# Side chains at the interface of a nanobody and a DUF2703 protein

Target, a DUF2703 domain-containing protein from Chloroflexota: MAELKIELLYFEDCPHWVYGLENLNSALKDEGLHDVDVQLVLINNEEDARKEKFLGSPSFHFNGEDLWPEERTSFQIACRVYHTEDGLQGYPSVDMLREQIRAIILQS

Starting binder, a nanobody (VHH): EVQLVESGGGLVQPGRSLTLSCAASGFTSDNVVMGWYRQAPGKQRELVAAILNELTVYADSVKGRFTISRDNAKNSIYLQMNSLRPEDTALYYCAAGGSDDFGMYWGQGTQVTVSS

Predicted structure:
Amino acid sequence: MAELKIELLYFEDCPHWVYGLENLNSALKDEGLHDVDVQLVLINNEEDARKEKFLGSPSFHFNGEDLWPEERTSFQIACRVYHTEDGLQGYPSVDMLREQIRAIILQS
Amino acid sequence: EVQLVESGGGLVQPGRSLTLSCAASGFTSDNVVMGWYRQAPGKQRELVAAILNELTVYADSVKGRFTISRDNAKNSIYLQMNSLRPEDTALYYCAAGGSDDFGMYWGQGTQVTVSS
């Protein structure tokens, strides 16, 4: 099985990244992906935001690709909004993360 | 009104320990992200440790030496700092962030100086 590289990209002034990390850990556990390290990647300047194609804090990159990709011409340090089953939130739900994790596992 | 009040900073010799405390008021801290950040002179503020329920997160530079904890009965978080090094010298801030676009709240900071 190929090694899965999991990154959580965040900006420190958007507090929702820790809530997102908790949900990601739960989703990974629920999908049976134990012993997977989540690497935290701080984005604190616009050069890094462009380099990482940062869509706002938090973002979740699996093997270098955002779980919810968007086409953009610019990348800025900002908080991200997710459309969850419970309305707009600053982080995705456990179920949203599980769905994306399953999609990636099936493609590999 | 949300307030975060840090205490426990001071001047200590390398290798010694300190415990920082942060008392929160104006909100109930359970199920709220809280954490410790630090800023050394001439450097950007950096995450030291954060806590949400059972989840704890540490900067690589402090793993194994620092421990964050929460006492919900006292509406407080703590940072136990062991094996202190001169590079840990910084102004340490308590911070909190709610789940509902609460924003980031910061304390005034408490100075930790590690020197011979």
């Amino acid at each position: 099985m190929a090694e899965l590289k999991i990154e959580l990209l965040y900006f420190e002034d958007c507090p929702h990244w820790v809530y997102g990390l908790e949900n990601l850990n739960s989703a990974l556990k629920d999908e049976g992906l134990h012993d997977v390290d989540v690497q935290l990647v701080l984005i604190n300047n616009e050069e890094d935001a462009r380099k990482e194609k940062f869509l706002g804090s938090p973002s979740f990159h699996f093997n270098g690709e955002d779980l919810w990709p968007e086409e953009r011409t610019s990348f800025q340090i900002a908080c991200r909004v997710y459309h969850t089953e419970d309305g707009l939130q600053g982080y995705p739900s456990v179920d949203m993360l599980r769905e994306q994790i399953r999609a990636i596992i099936l493609q590999s | 009104e949300v307030q975060l009040v840090e205490s426990g900073g001071g001047l200590v010799q390398p290798g010694r320990s300190l415990t920082l405390s942060c008392a929160a008021s104006g909100f109930t801290s359970d199920n709220v992200v809280m954490g410790w950040y630090r800023q050394a002179p001439g450097k950007q503020r950096e995450l030291v440790a954060a806590i949400l329920n059972e989840l704890t997160v540490y900067a690589d530079s402090v793993k194994g030496r620092f421990t964050i904890s929460r006492d919900n009965a006292k509406n407080s978080i703590y940072l136990q700092m062991n094996s202190l090094r001169p590079e840990d010298t910084a102004l340490y801030y308590c911070a909190a962030g709610g789940s509902d676009d609460f924003g980031m709240y910061w304390g005034q900071g408490t100075q930790v100086t590690v020197s011979s």

The site centres on a helical stretch of the target that presents P15, H16, W17, V18, Y19, L21 and E22, next to a loop carrying the acidic E12 and D13. The nanobody meets it with its three binding loops, CDR1, CDR2 and CDR3, and part of its framework. Every structure and outcome here is computed, and none comes from measurement.

Each mutant is built on, and compared with, the reference, meaning the best design so far. Target residues are labelled as such, and all others are the binder's. Numbering is sequential along each chain and follows no antibody scheme.

## CDR3 and CDR2 around the helix

Q: Where does the S99M mutant land relative to the reference?

A: Below it in predicted binding. In CDR3, S99 rests against target Y19 and makes backbone hydrogen bonds with target H16 and Y19. The mutant cannot be placed reliably on the target, so its contacts are unknown. A long, nonpolar methionine may be ill suited to this close, polar fit.

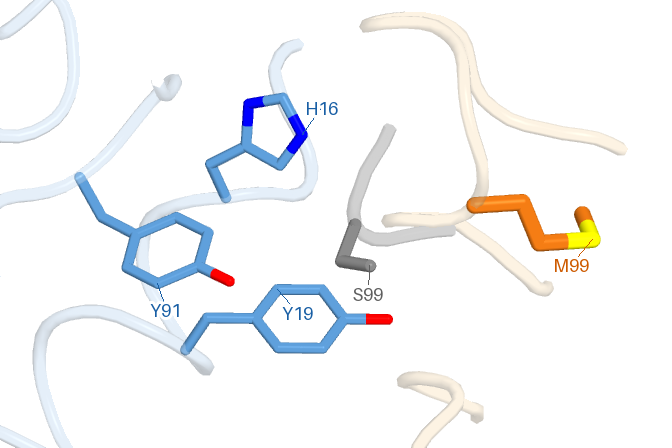
S99M laid onto the reference pose near target H16, Y19 and Y91, with the old side chain gray, the new one orange and target residues blue. Here and below, any dashes link polar atoms that lie close in one sampled model; the discussion ignores those that don't recur across predictions.

Q: After V57M, is the binder expected to attach better than before?

A: No, less well. V57 in CDR2 only grazes target W17, L21 and L40, and with methionine the binding position becomes uncertain. Although that patch is hydrophobic, it may accommodate a compact side chain more readily than a long, flexible one.

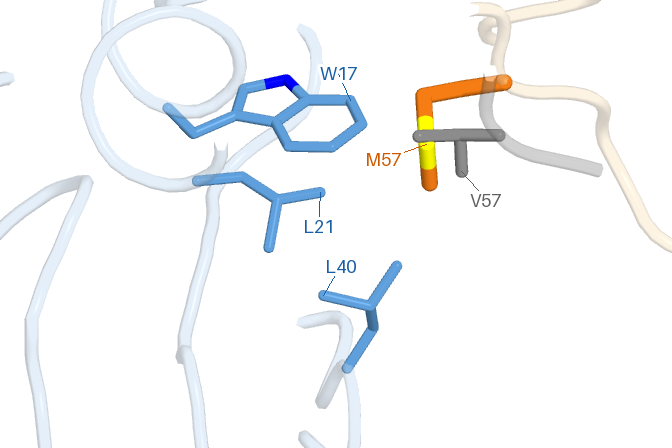
V57M beside target W17, L21 and L40.

Q: What does D101P do to predicted affinity?

A: It leaves it about unchanged, and the change is not kept. D101 in CDR3 hardly reaches target H16, whereas P101 makes a backbone hydrogen bond with it. Framework Y37 and L47 gain hydrogen bonds to target E12, but R45 loses its salt bridge there and S99 loses its backbone hydrogen bonds. The gains and losses plausibly cancel.

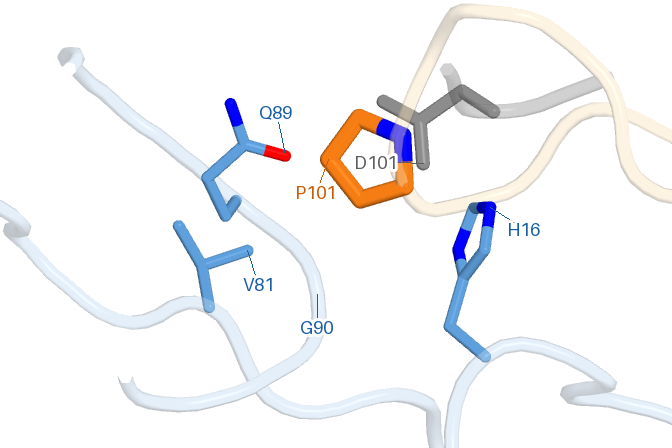
D101P with target H16, V81, Q89 and G90.

Q: Does F102W make a better, worse or equivalent binder?

A: A better one by prediction, and it becomes the reference. F102 in CDR3 has no lasting contact with the target, while W102 lies against target H16, C79, V81 and G90. The backbones of M104 and target D13 also form a hydrogen bond. The larger indole ring appears to bridge the helix and neighbouring loops, covering surface that phenylalanine misses.

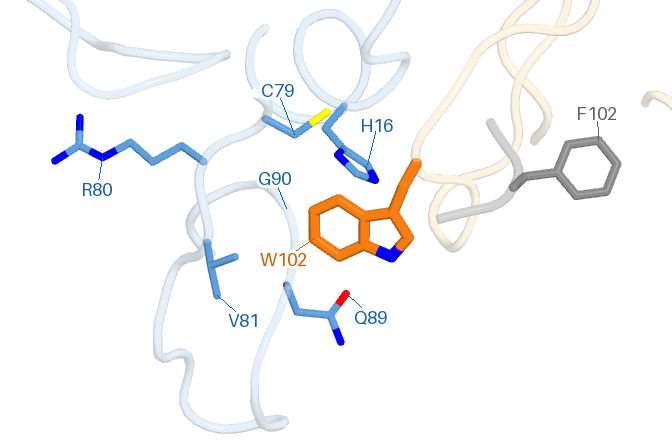
F102W, with the old binder laid onto the new pose, among target H16, C79, R80, V81, Q89 and G90.

Q: Where does L52P rank against the reference?

A: Far below it in predicted binding. L52 in CDR2 nestles against target V18, Y19 and E22, and the proline mutant yields no dependable model of the complex. Proline lacks leucine's reach and restricts the backbone, so it may both remove packing and distort the loop.

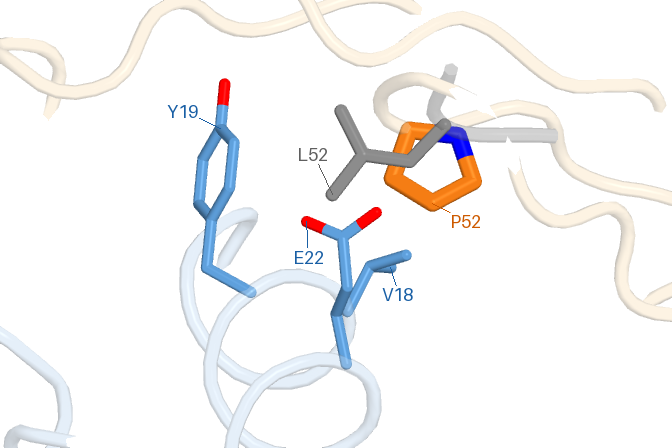
L52P facing target V18, Y19 and E22.

Q: With M104W, does the modelled binder attach better?

A: Yes, it is predicted to attach better, and W104 is carried forward. Both residues at this CDR3 position press against target D13 and P15. Tryptophan trades the backbone hydrogen bond with target D13 for a hydrogen bond to the backbone of target E12, and V57 settles against target W17. A broad ring with an NH donor probably suits a site where proline lies beside accessible backbone.

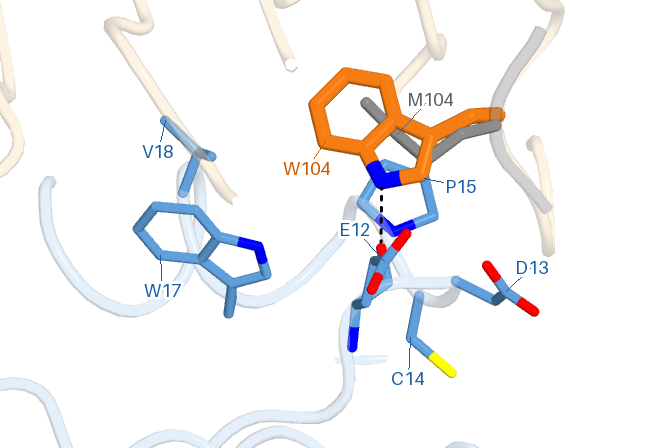
M104W beside target E12, D13, C14, P15, W17 and V18.

## The loops surrounding target Y19

Q: How does V33W affect predicted affinity?

A: It lowers it sharply. V33 in CDR1 sits against target V18 and Y19 and makes a backbone hydrogen bond with the latter. With tryptophan, no trustworthy binding arrangement emerges. The likely reason is too little room for so large a ring against the helix.

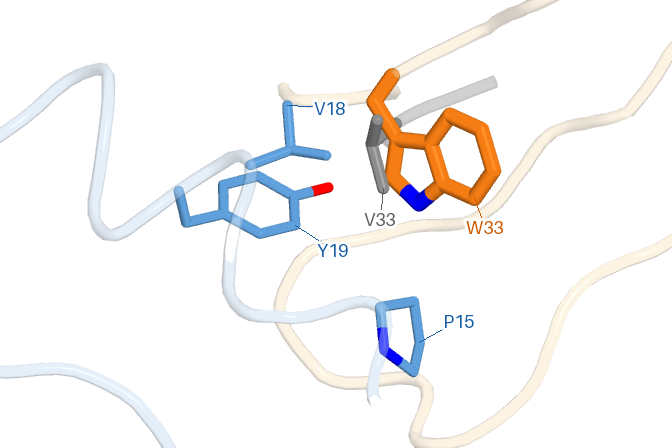
V33W near target P15, V18 and Y19.

Q: Is the V33F mutant a better, worse or equivalent binder?

A: A far worse one, according to the prediction. Valine's fit against target V18 and Y19 again gives way to a complex too uncertain to interpret. Phenylalanine is smaller than tryptophan but seemingly still too bulky.

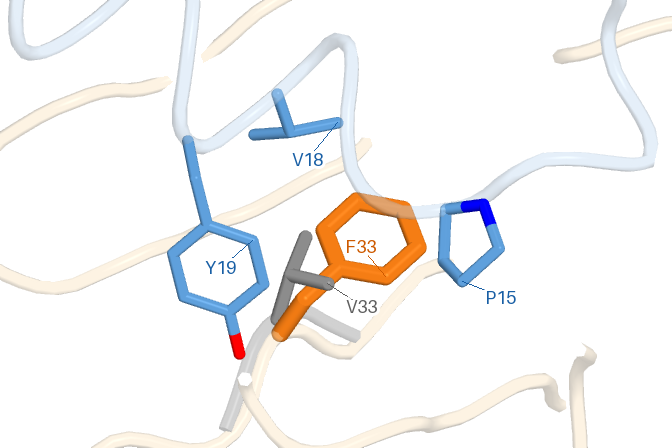
V33F near target P15, V18 and Y19.

Q: Where does L52V+L55F fall relative to the reference?

A: Below it in computed binding. In CDR2, the shorter V52 keeps target Y19 and E22 but loses target V18. F55 retains leucine's contacts with target L21 and E22 and adds target N25, while V57 gains target L21. The lost packing may outweigh these additions, though neither change can be blamed alone.

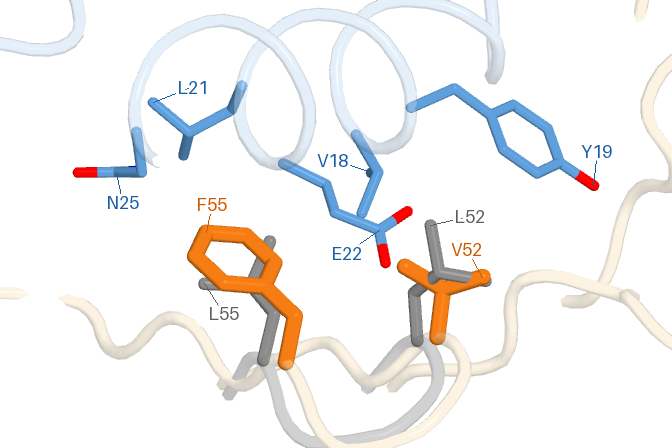
L52V+L55F along target V18, Y19, L21, E22 and N25.

Q: Is the binder predicted to hold the target better after D100S?

A: No, about as before, so D100 stays. Either residue at this CDR3 position merely brushes target H16. In the framework, Y37 gains a hydrogen bond to the backbone of target E12 as R45 loses its packing there. The charge at position 100 seems to matter little.

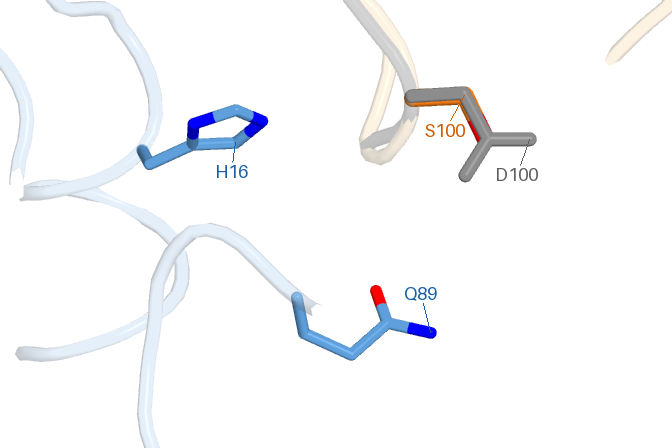
D100S with target H16 and Q89.

Q: What happens to predicted affinity with V33L?

A: It drops steeply. L33 keeps valine's contacts with target V18 and Y19 and even reaches target P15. Elsewhere, however, N31 loses a backbone hydrogen bond with target Y19, and R45 and V57 lose their packing against target E12 and W17, respectively. A modest increase in size may be enough to shift the whole binder, so an added contact need not be a benefit.

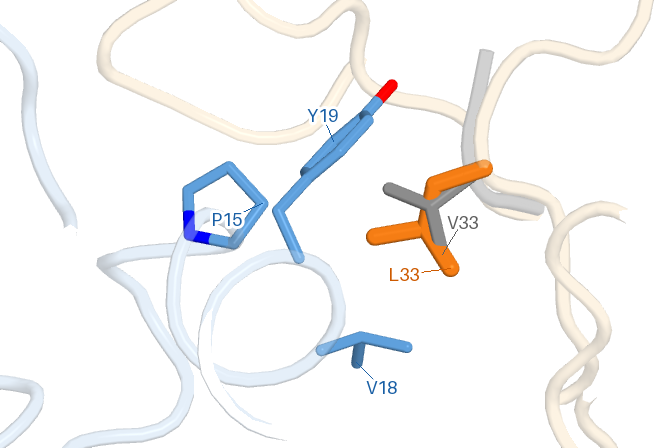
V33L against target P15, V18 and Y19.

Q: How does V32I+G98F rate: better, worse or equivalent?

A: Better in predicted binding, and both changes enter the reference. In CDR1, I32 skims target Y19 just as valine does. In CDR3, G98 has only glancing contact with target H16 and Y19, whereas F98 makes a backbone hydrogen bond with target H16. Y37 gains a hydrogen bond to the backbone of target E12, while N31, Q44 and R45 give up contacts with target Y19, N44 and E12, respectively. The loops may sit more favourably, but the credit cannot be divided between the changes.

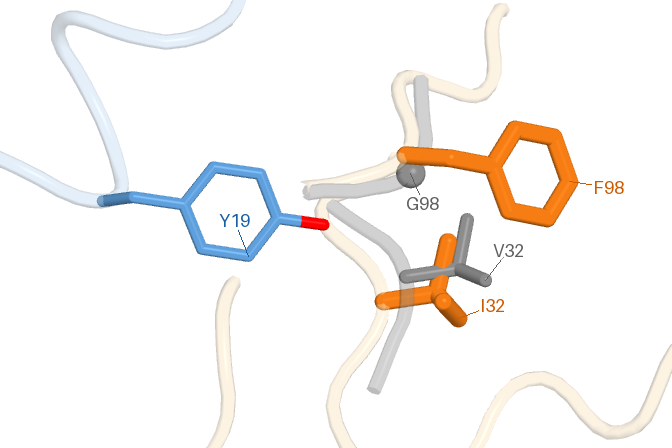
V32I+G98F around target Y19.

## The helix face and the acidic loop

Q: Where does the L52I mutant stand against the reference?

A: Below it in predicted binding. Isoleucine touches target V18, Y19 and E22 as leucine does, and N31 regains its backbone hydrogen bond with target Y19, so the contacts do not explain the decline. Taken with the proline and valine mutants, it suggests that leucine's particular shape matters.

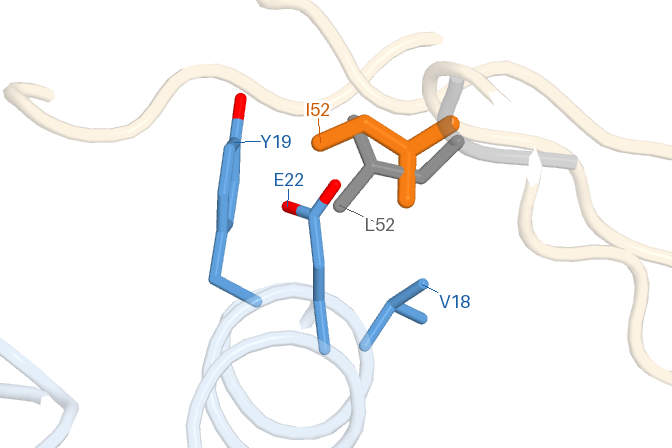
L52I facing target V18, Y19 and E22.

Q: Does G103T help the modelled binder attach?

A: No, predicted binding is about as before, and glycine remains. Both residues at this CDR3 position lie at the fringe of target D13 and P15. W102 picks up target Q89 and N31 makes its backbone hydrogen bond with target Y19, with no evident benefit.

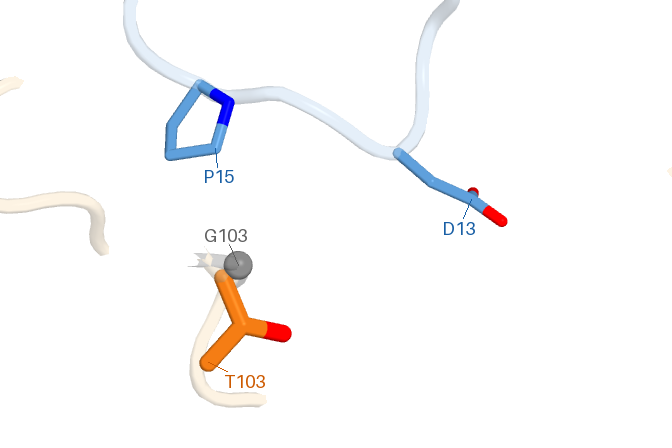
G103T near target D13 and P15.

Q: What does L55F+W104M do to computed affinity?

A: It lowers it. F55 adds target V18 to leucine's contacts. M104 lies along target D13, C14 and P15, with a backbone hydrogen bond to target D13 replacing tryptophan's bond to target E12. R45 regains a salt bridge with target E12, but Y37, N53 and F98 lose hydrogen bonds. Given the result of M104W alone, removing tryptophan probably contributes, while the effect of F55 remains unresolved.

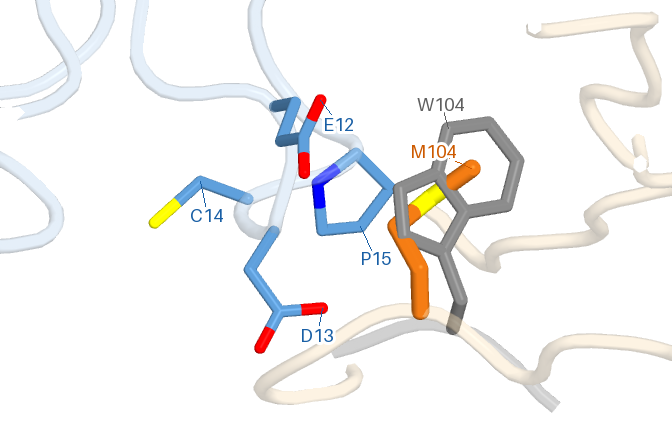
W104M beside target E12, D13, C14 and P15.

Q: Does V33T+W104Y give a better, worse or equivalent binder?

A: A worse one by prediction. T33 preserves valine's contacts but brings a hydroxyl into largely nonpolar surroundings. Y104 covers target E12, D13 and P15 and hydrogen bonds to target W17. Both it and Y37 lack the reference's bonds to the backbone of target E12, although N31, Q44 and R45 gain polar contacts. Either change, or both, could be responsible.

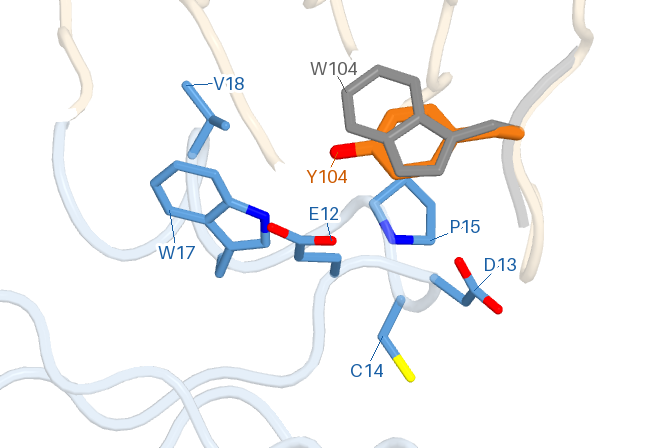
W104Y among target E12, D13, C14, P15, W17 and V18.

Q: Where does G97N land relative to the reference?

A: Far below it in predicted binding. In CDR3, N97 keeps glycine's backbone hydrogen bond with target Y19, adds a further hydrogen bond there and touches target P15. N31 also bonds to target Y19, while F98 loses its bond with target H16. These contacts hardly account for so large a fall. The loop may need glycine's small size or backbone freedom.

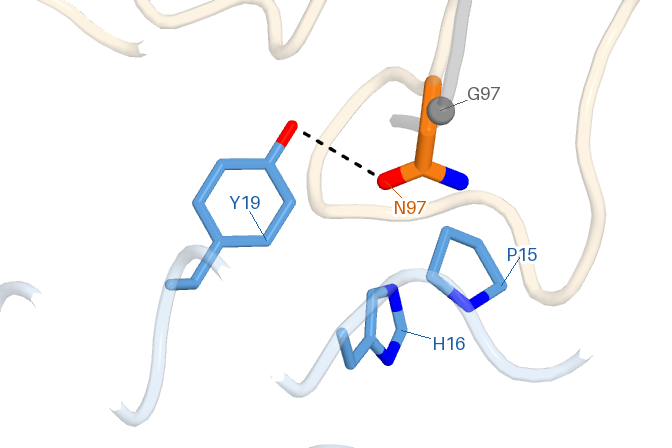
G97N next to target P15, H16 and Y19.

## The whole interface

The best design overall carries V32I+G98F+F102W+M104W and is predicted to bind far better than the start, with a confidently modelled interface.

Its sequence: EVQLVESGGGLVQPGRSLTLSCAASGFTSDNIVMGWYRQAPGKQRELVAAILNELTVYADSVKGRFTISRDNAKNSIYLQMNSLRPEDTALYYCAAGFSDDWGWYWGQGTQVTVSS

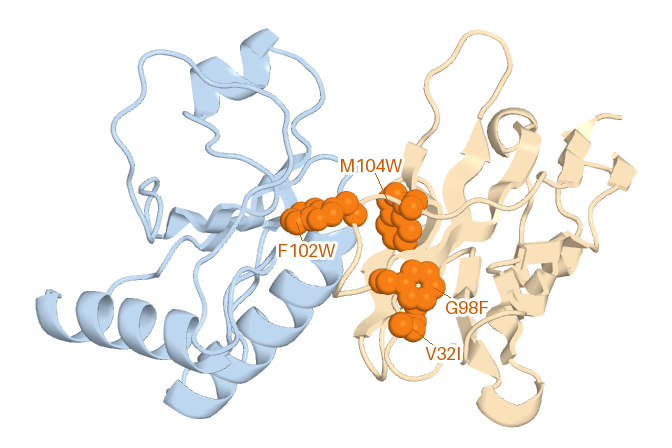
The whole final complex, with the target pale blue, the binder pale orange and side chains that differ from the start as orange spheres.

The predictions favour tryptophan at two CDR3 positions: W102 spans target H16, C79, V81 and G90, and W104 covers target D13 and P15 while bonding to the backbone of target E12. They also favour I32 and F98 as a pair. Around these, framework Y37 and L47 hydrogen bond to target E12, N53 bonds to target E22, and L55 rests against target L21 and E22.

Against the helix, the predictions favour close fit over bulk: valine at 33 and leucine at 52 on target V18 and Y19, valine at 57 by target W17, and the small G97 and S99 making backbone hydrogen bonds with target Y19. Positions 100, 101 and 103 tolerate the changes tried without gaining from them. The changes to avoid are, above all, larger side chains at 33, proline at 52 and asparagine at 97, followed by isoleucine at 52 and methionine at 57 or 99.